# Designing a minibinder against a bacterial rubredoxin

The target is a bacterial rubredoxin. The site combines a largely nonpolar patch of strands with neighboring loops that carry polar and charged side chains. The binder is a helical protein of 91 residues.

Target sequence: MDRYQCRCQYVYDPVKGDATQGIAPMTPFADLPDSWVCPLCGLSKNFFVKEVGKPTSEQGHPTIKVTVKCFTTLRKAETCDMGEGTEHQLFEGATIHDLVEKLDIPMEAVMIVFVNNTEVDFQTVLKNGDRVALSPKTGGM

Starting binder: NHNWSRRERRHLKFHLELLLFGISEAIEAPNAKVALRAFKRIRRIVLRNIKMKRVKRYVKRQFNRVLRAIKRGDKRAVAREQRRIERFVLQ

The two are predicted to dock like this:
């Protein structure tokens, strides 16, 4: 079974399927319903191309690990603290936007983002081992 | 500290936790120049956005105390300030 890559760099791995849309493991790309969309960016199957020169992995899409800290109203007990930080696994090529979405934090609640001590924007691509700090809007009550 | 109103204490906790954000960045920085740059940026953003004059003055003093410790390279003083602010924020 062949891997297919979205324009946004997401790779559909037929061995892994896509649990977010109810696609079981061992589902060829051709068998995906026409209503299926890229889980990262929402593009249809038409924007996917067959991945050439890379064999299908039984482990699925390459991943990275990042450590995240959240401050004030962004803190979540089990998923994002302000102390030691919490590790999160993301697909390779994931952005700050993808991380914030995974954390179930509204984008409008985040004002300041630091990666490795440098202020960045939501489109910043994360790398394995990155340290992320998220801070909310400071104004208003 | 004990004469803060309930509203003032709520605002203090919020903005002092943003000081903890600045401290966290400074501690994790690879060197003093990066620590200072990151902390100063956070200090500017936080202080610019505090509306309550009494709260702003107190928070500014706390930021400046930590800033001075960062400037002199006193990592133990920074850690001591971190623990002091954490106790206030988390109570």

Binder helix 1 lies across the target's strand residues F71, I112, F114 and A133, reaching the target's T72 and R75 on one side and N117 on the other. Helix 2 runs alongside, near the target's F114 and E119. Every structure and binding outcome here is computed, not measured.

Each round mutates the best design so far and is compared with it. Mutations always refer to the binder.

## Round 1: E25D

E25D is predicted to be severely damaging and is dropped. In helix 1, E25 rests against target F114 and hydrogen-bonds to both the side chain and the backbone of target N117. Aspartate keeps the charge and much of this contact but loses the bond to N117's backbone. Being one carbon shorter, it probably cannot reach.

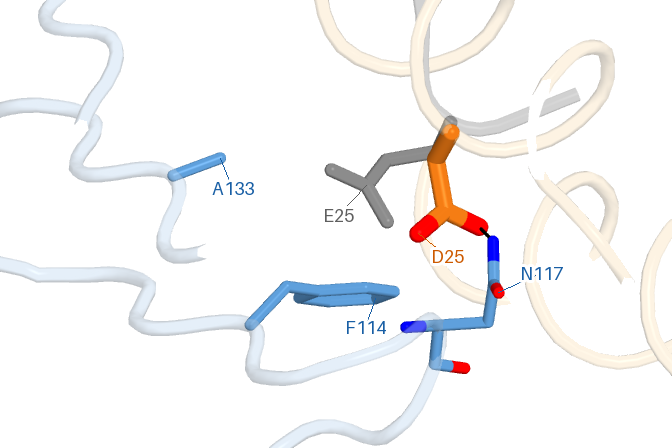
E25D beside target F114, N117 and A133, with the old side chain gray, the new one orange and target residues blue. These views use one predicted model apiece and draw its polar contacts as dashes; the description keeps to bonds found in a majority of the models.

## Round 2: N49S

Computed binding is essentially unchanged by N49S, so asparagine stays. This helix 2 residue touches target T138. Serine keeps that contact and adds a hydrogen bond, a reminder that an extra bond need not bring a net benefit.

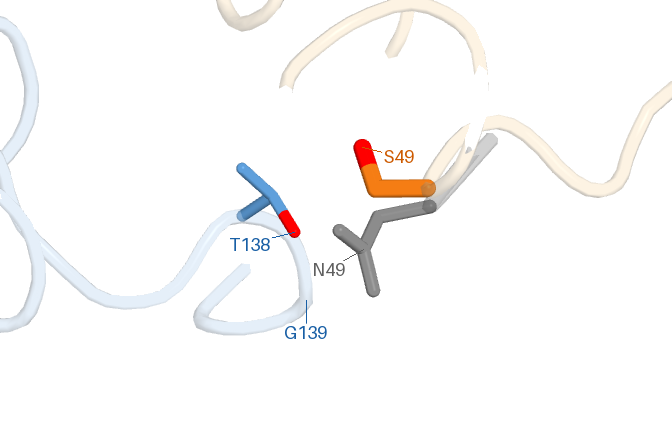
N49S with target T138 and G139.

## Round 3: V34A

V34A is predicted to be tolerated, though it is not adopted. The helix 2 valine leans on target N117, while alanine makes no lasting contact. That nonpolar touch on a polar residue apparently contributes little.

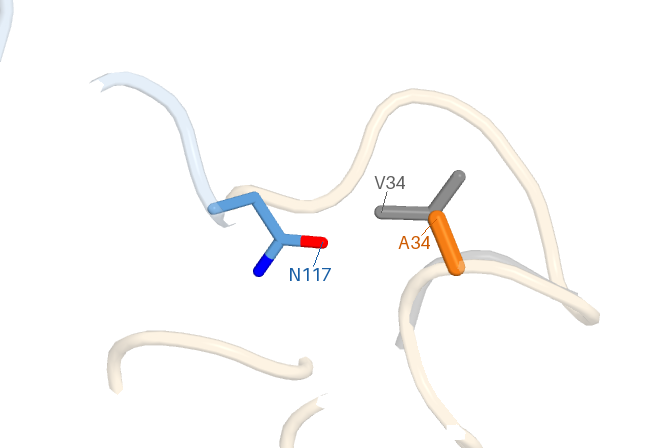
V34A with target N117.

## Round 4: H15F

With H15F the modelled interface improves, and the mutation is carried forward. The helix 1 histidine only grazes target T138, whereas phenylalanine settles against T138 and M141. A larger, less polar ring plausibly suits the threonine methyl group and the flexible, hydrophobic methionine.

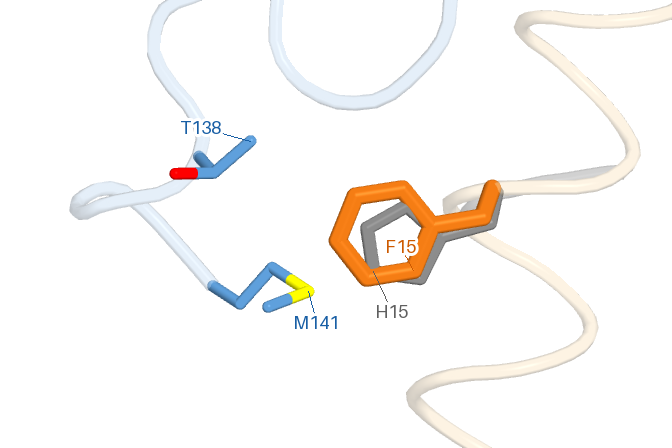
H15F with target T138 and M141.

## Round 5: E25I

E25I gives a predicted loss and is set aside. Isoleucine still meets target F114, and its own backbone still bonds to target N117, but its side chain cannot form glutamate's hydrogen bonds. A new bond elsewhere, between binder N49 and target T138, evidently does not compensate.

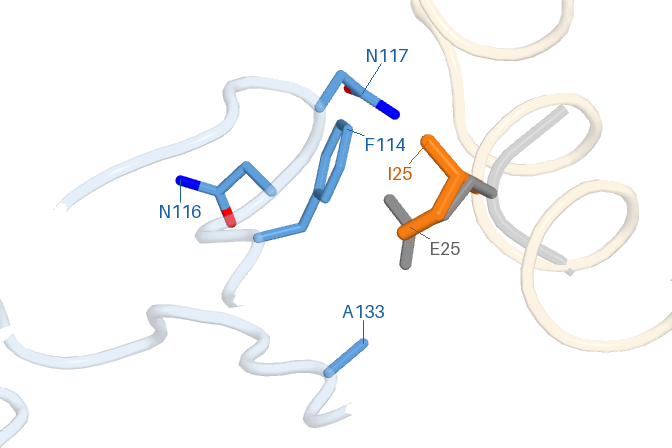
E25I with target F114, N116, N117 and A133.

## Round 6: H11E + E17V + E28D

H11E + E17V + E28D sends computed binding sharply down, and none is kept. Before these helix 1 changes, H11 touches target M141, E17 bonds to the backbone of target T72 and pairs with R75, and E28 pairs with target K69 and R131. The variant has no reliable predicted placement, so its contacts cannot be read and no single mutation can be blamed.

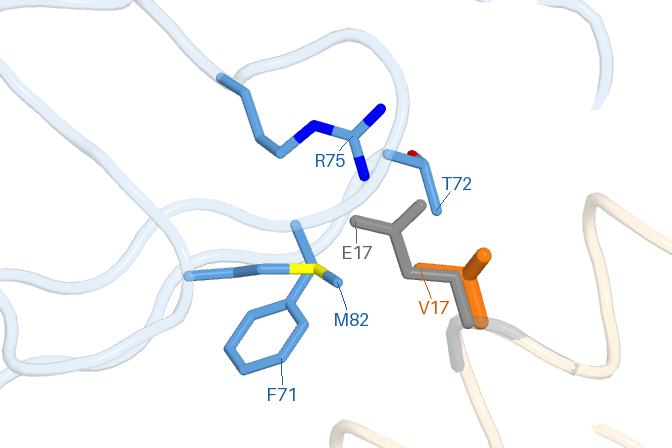
E17V with target F71, T72, R75 and M82.

## Round 7: F21M

F21M is predicted to be advantageous and joins H15F in the best design so far. Position 21, in helix 1, sits in the middle of the strand patch. Both residues contact target F71, I112, F114, A133 and S135, so the local contacts do not explain the gain. Flexible methionine may fit more comfortably than a rigid ring. Binder R41 also comes to rest against target F114.

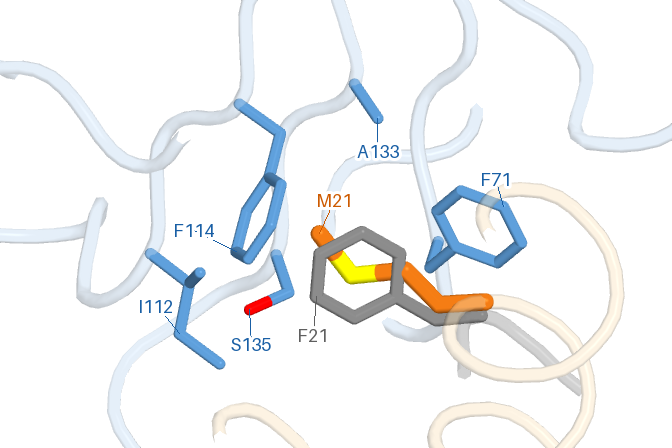
F21M among target F71, I112, F114, A133 and S135.

## Round 8: E17T

The modelled interface deteriorates greatly with E17T, and glutamate stays. E17 lies against target F71, T72, R75 and M82, hydrogen-bonding to the T72 backbone and forming a salt bridge with R75. Threonine retains only its contact with F71 and T72. Although polar, it is uncharged and probably too short.

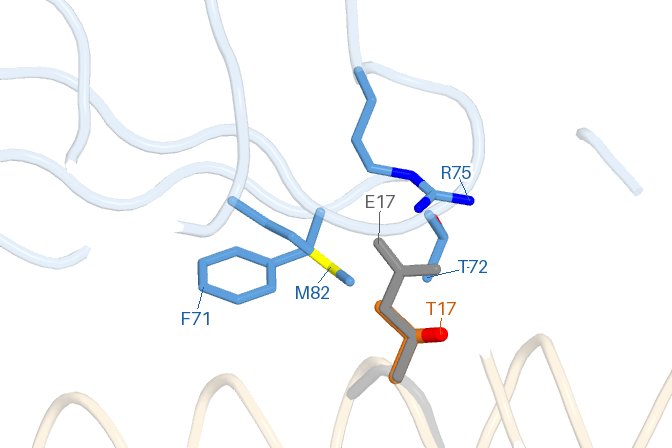
E17T with target F71, T72, R75 and M82.

## Round 9: E17L

E17L brings a large predicted loss and is discarded. Leucine reaches target T72 and M82 but forms neither the hydrogen bond nor the salt bridge. Binder M21 also loses touch with target F114, as does binder L90 with target M82. Together with threonine, this suggests that position 17 needs its carboxylate.

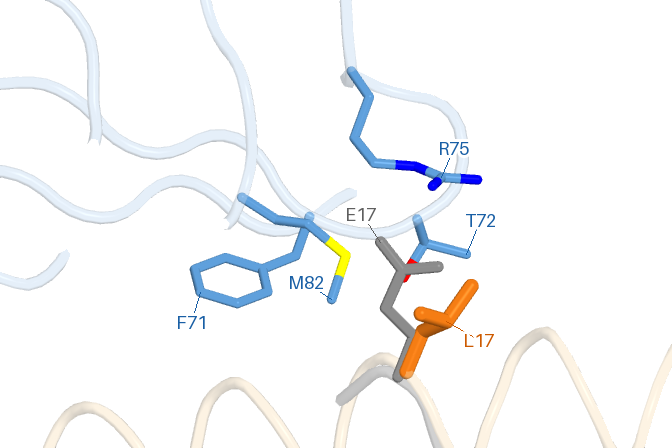
E17L with target F71, T72, R75 and M82.

## Round 10: F14A + L18A + E28D

F14A + L18A + E28D is predicted to impair binding severely and is not retained. In helix 1, F14 spans target T72, T73, P136, T138 and M141, while L18 touches T72. The alanines hardly reach the target. Binder F15 also loses target M141, and binder E17 loses close contact with target F71 and R75.

D28 keeps the salt bridges to target K69 and R131, though it fits less snugly against R131. Lost hydrophobic bulk is a plausible cause, but the mutations are not tested separately.

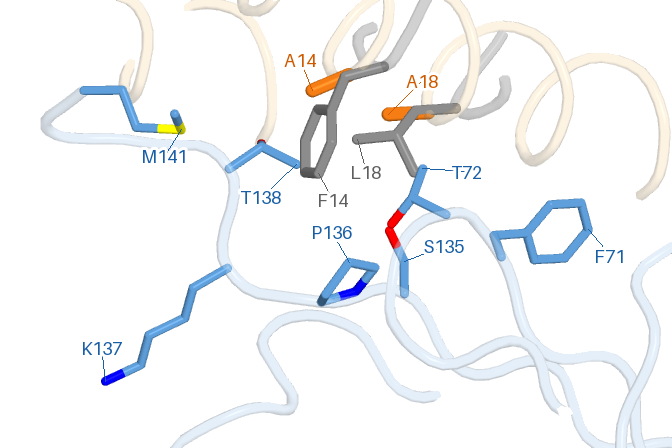
F14A + L18A with target F71, T72, S135, P136, K137, T138 and M141.

## Round 11: E28L

E28L leaves predicted binding about level, and glutamate remains. Leucine gives up the salt bridges to target K69 and R131 while still lying against R131. These bridges seem dispensable, perhaps because water competes for the charges and leucine can use the nonpolar part of arginine's side chain.

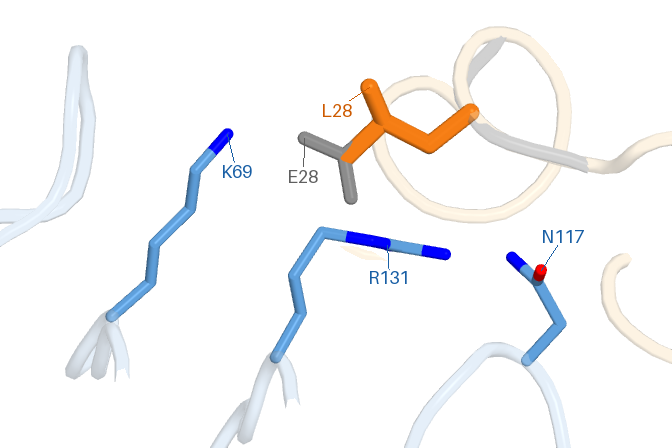
E28L with target K69, N117 and R131.

## Round 12: R41S

Computed binding goes down with R41S, so arginine stays. From helix 2, R41 lies against target F114 and forms a salt bridge with target E119. Serine scarcely reaches either. Arginine probably suits this spot because it offers both a long contact surface and a positive tip.

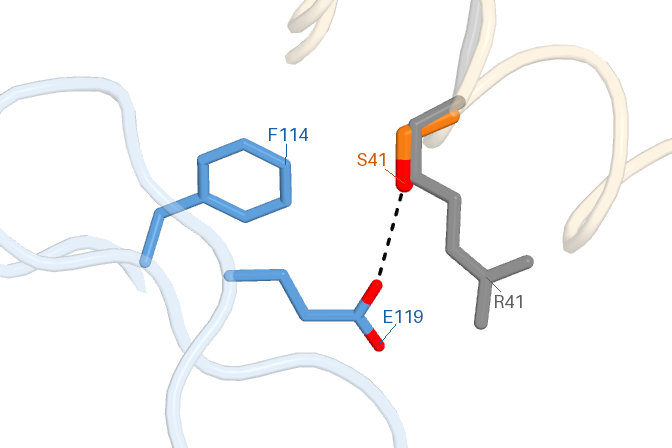
R41S with target F114 and E119.

## Round 13: E25M

E25M is predicted to be highly damaging and is dropped. Methionine preserves the contact with target F114 and the bond from the binder's backbone to target N117, but glutamate's side-chain hydrogen bonds disappear. Aspartate has the charge and methionine has the length, and neither appears sufficient alone.

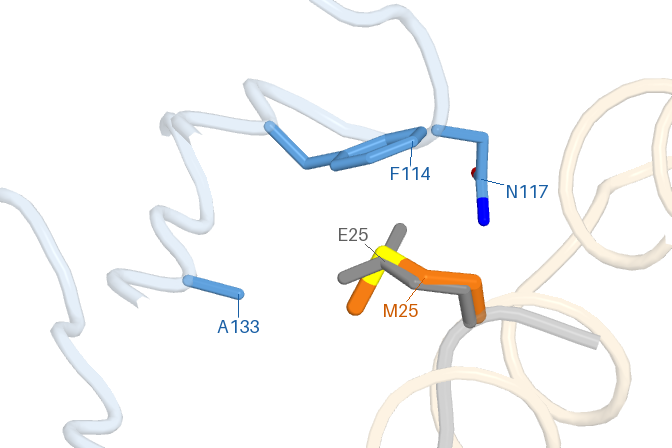
E25M with target F114, N117 and A133.

## Round 14: E17Y + A38E + I45V

For E17Y + A38E + I45V the predicted loss is large, and the set is discarded. It replaces the glutamate that engages target T72 and R75, along with helix 2 residues near target F114 and N117 (A38) and against M111 and I112 (I45). The resulting arrangement is too uncertain to interpret. Losing E17 could suffice, judging from earlier rounds, but the other mutations may contribute.

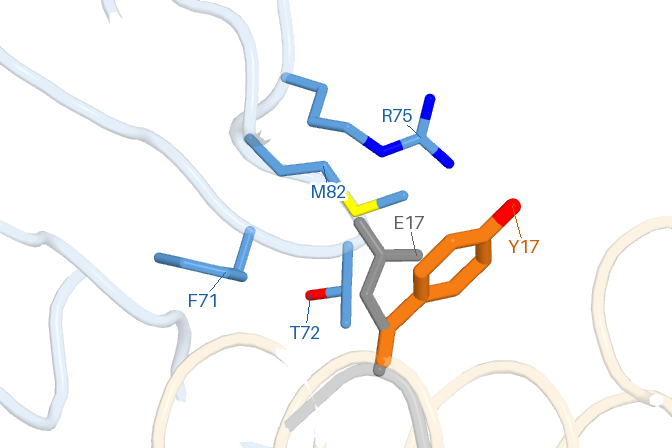
E17Y, overlaid on the earlier design's pose, with target F71, T72, R75 and M82.

## Round 15: A38I

A38I is predicted to impair binding, so alanine remains. Isoleucine turns a glancing approach to target F114 and N117 into firm contact. However, binder M21 loses target I112 and A133, and binder E25 loses its bond to the N117 backbone. The added bulk seems to wedge more valuable contacts apart.

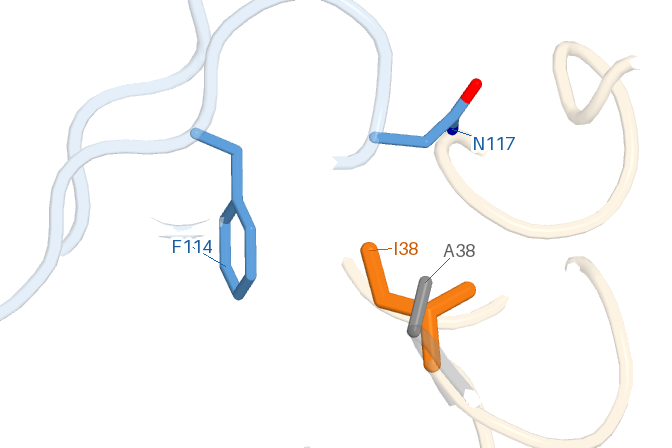
A38I with target F114 and N117.

## Round 16: L19I + N49E + E86R

L19I + N49E + E86R yields a predicted gain, and all three are carried forward. Where N49 touches target T138, E49 also hydrogen-bonds to it and extends to target M111. Position 19 in helix 1 and position 86 in helix 4 make no persistent target contact, before or after.

Glutamate's reach is a possible explanation, since serine's bond to T138 brings no predicted benefit in round 2. Yet the other mutations could affect the fold or overall charge, so the credit belongs to the set.

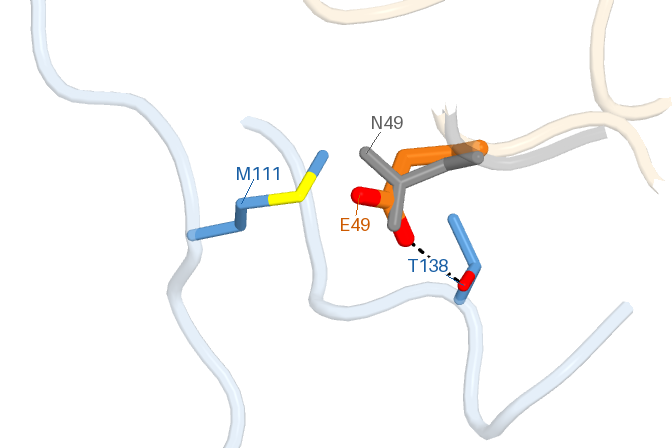
N49E with target M111 and T138.

## Round 17: A29M

A29M makes computed binding fall steeply and is not adopted. This loop alanine just brushes target N117. Methionine presses against it, and the binder shifts. Binder E25 gains closer contact with N117 and a salt bridge to target R131 but leaves F114. Binder M21 loses target I112, and binder E28 loses its bridge to K69. As at position 38, bulk near N117 appears to displace the binder.

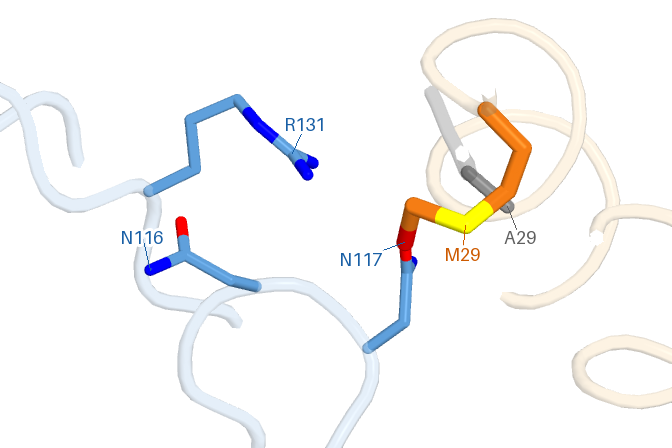
A29M with target N116, N117 and R131.

## Round 18: F14W + I45K + V89L

Under F14W + I45K + V89L the modelled interface deteriorates substantially, and the set is dropped. Tryptophan keeps most of F14's contacts but loses target T73. Lysine at 45 stays against target I112 and gains a salt bridge with E119, but leaves M111. In helix 4, V89's faint contact with target M82 disappears.

Binder E17 also loses target F71, and binder L90 loses M82. An oversized ring or a charge beside the nonpolar patch could be responsible, but neither is isolated.

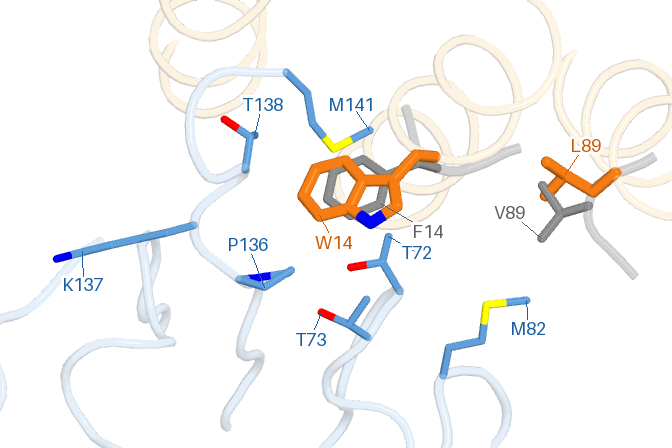
F14W + V89L with target T72, T73, M82, P136, K137, T138 and M141.

## Round 19: E25K

E25K is predicted to be severely damaging, and glutamate is retained. No dependable binding arrangement emerges. Lysine's side chain cannot accept hydrogen bonds from target N117 as glutamate's can, and it may also be repelled by nearby target R131.

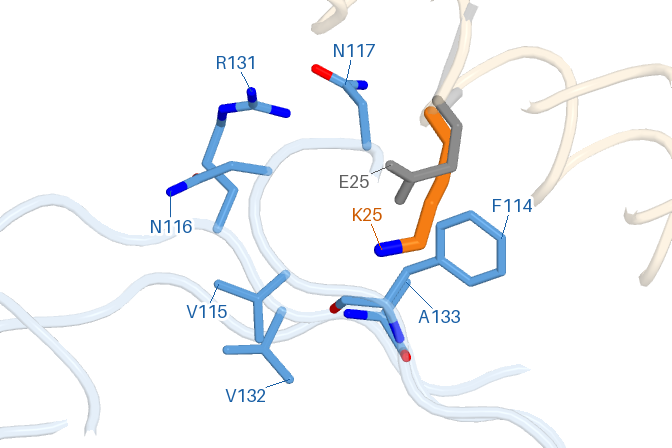
E25K, overlaid on the earlier design's pose, with target F114, V115, N116, N117, R131, V132 and A133.

## The resulting design

The best design overall comes from round 16 and carries H15F + L19I + F21M + N49E + E86R. Its predicted binding is far better than that of the start, and its interface is modelled with confidence.

Final binder: NHNWSRRERRHLKFFLELILMGISEAIEAPNAKVALRAFKRIRRIVLREIKMKRVKRYVKRQFNRVLRAIKRGDKRAVAREQRRIRRFVLQ

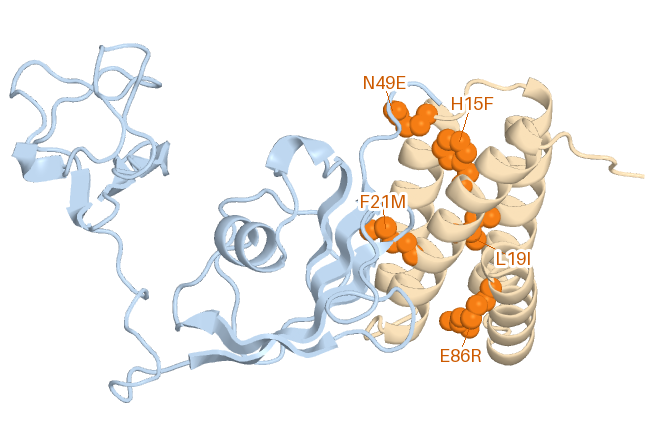
The whole final complex, with the target pale blue, the binder pale orange and side chains that differ from the start as orange spheres.

## What this target wants

The predictions favor a hydrophobic center flanked by precisely placed glutamates. Binder M21 covers the strand patch, supported by I42 and I45. Binder E17 engages target T72 and R75, while E25 engages target N117. Every tested replacement of these glutamates lowers computed binding, even aspartate at 25.

Around them, the predictions favor phenylalanine at 15 against target T138 and M141, and arginine at 41 against target F114 and E119. Keeping F14 and L18 and adopting E49 also look favorable, although that evidence comes only from combined mutations. Positions 28 and 34 appear more forgiving.

The changes to avoid are those that remove or shorten the key glutamates, trim R41, or add bulk at 29 or 38 beside target N117. In these models, a new contact is a poor trade when it disturbs the central ones.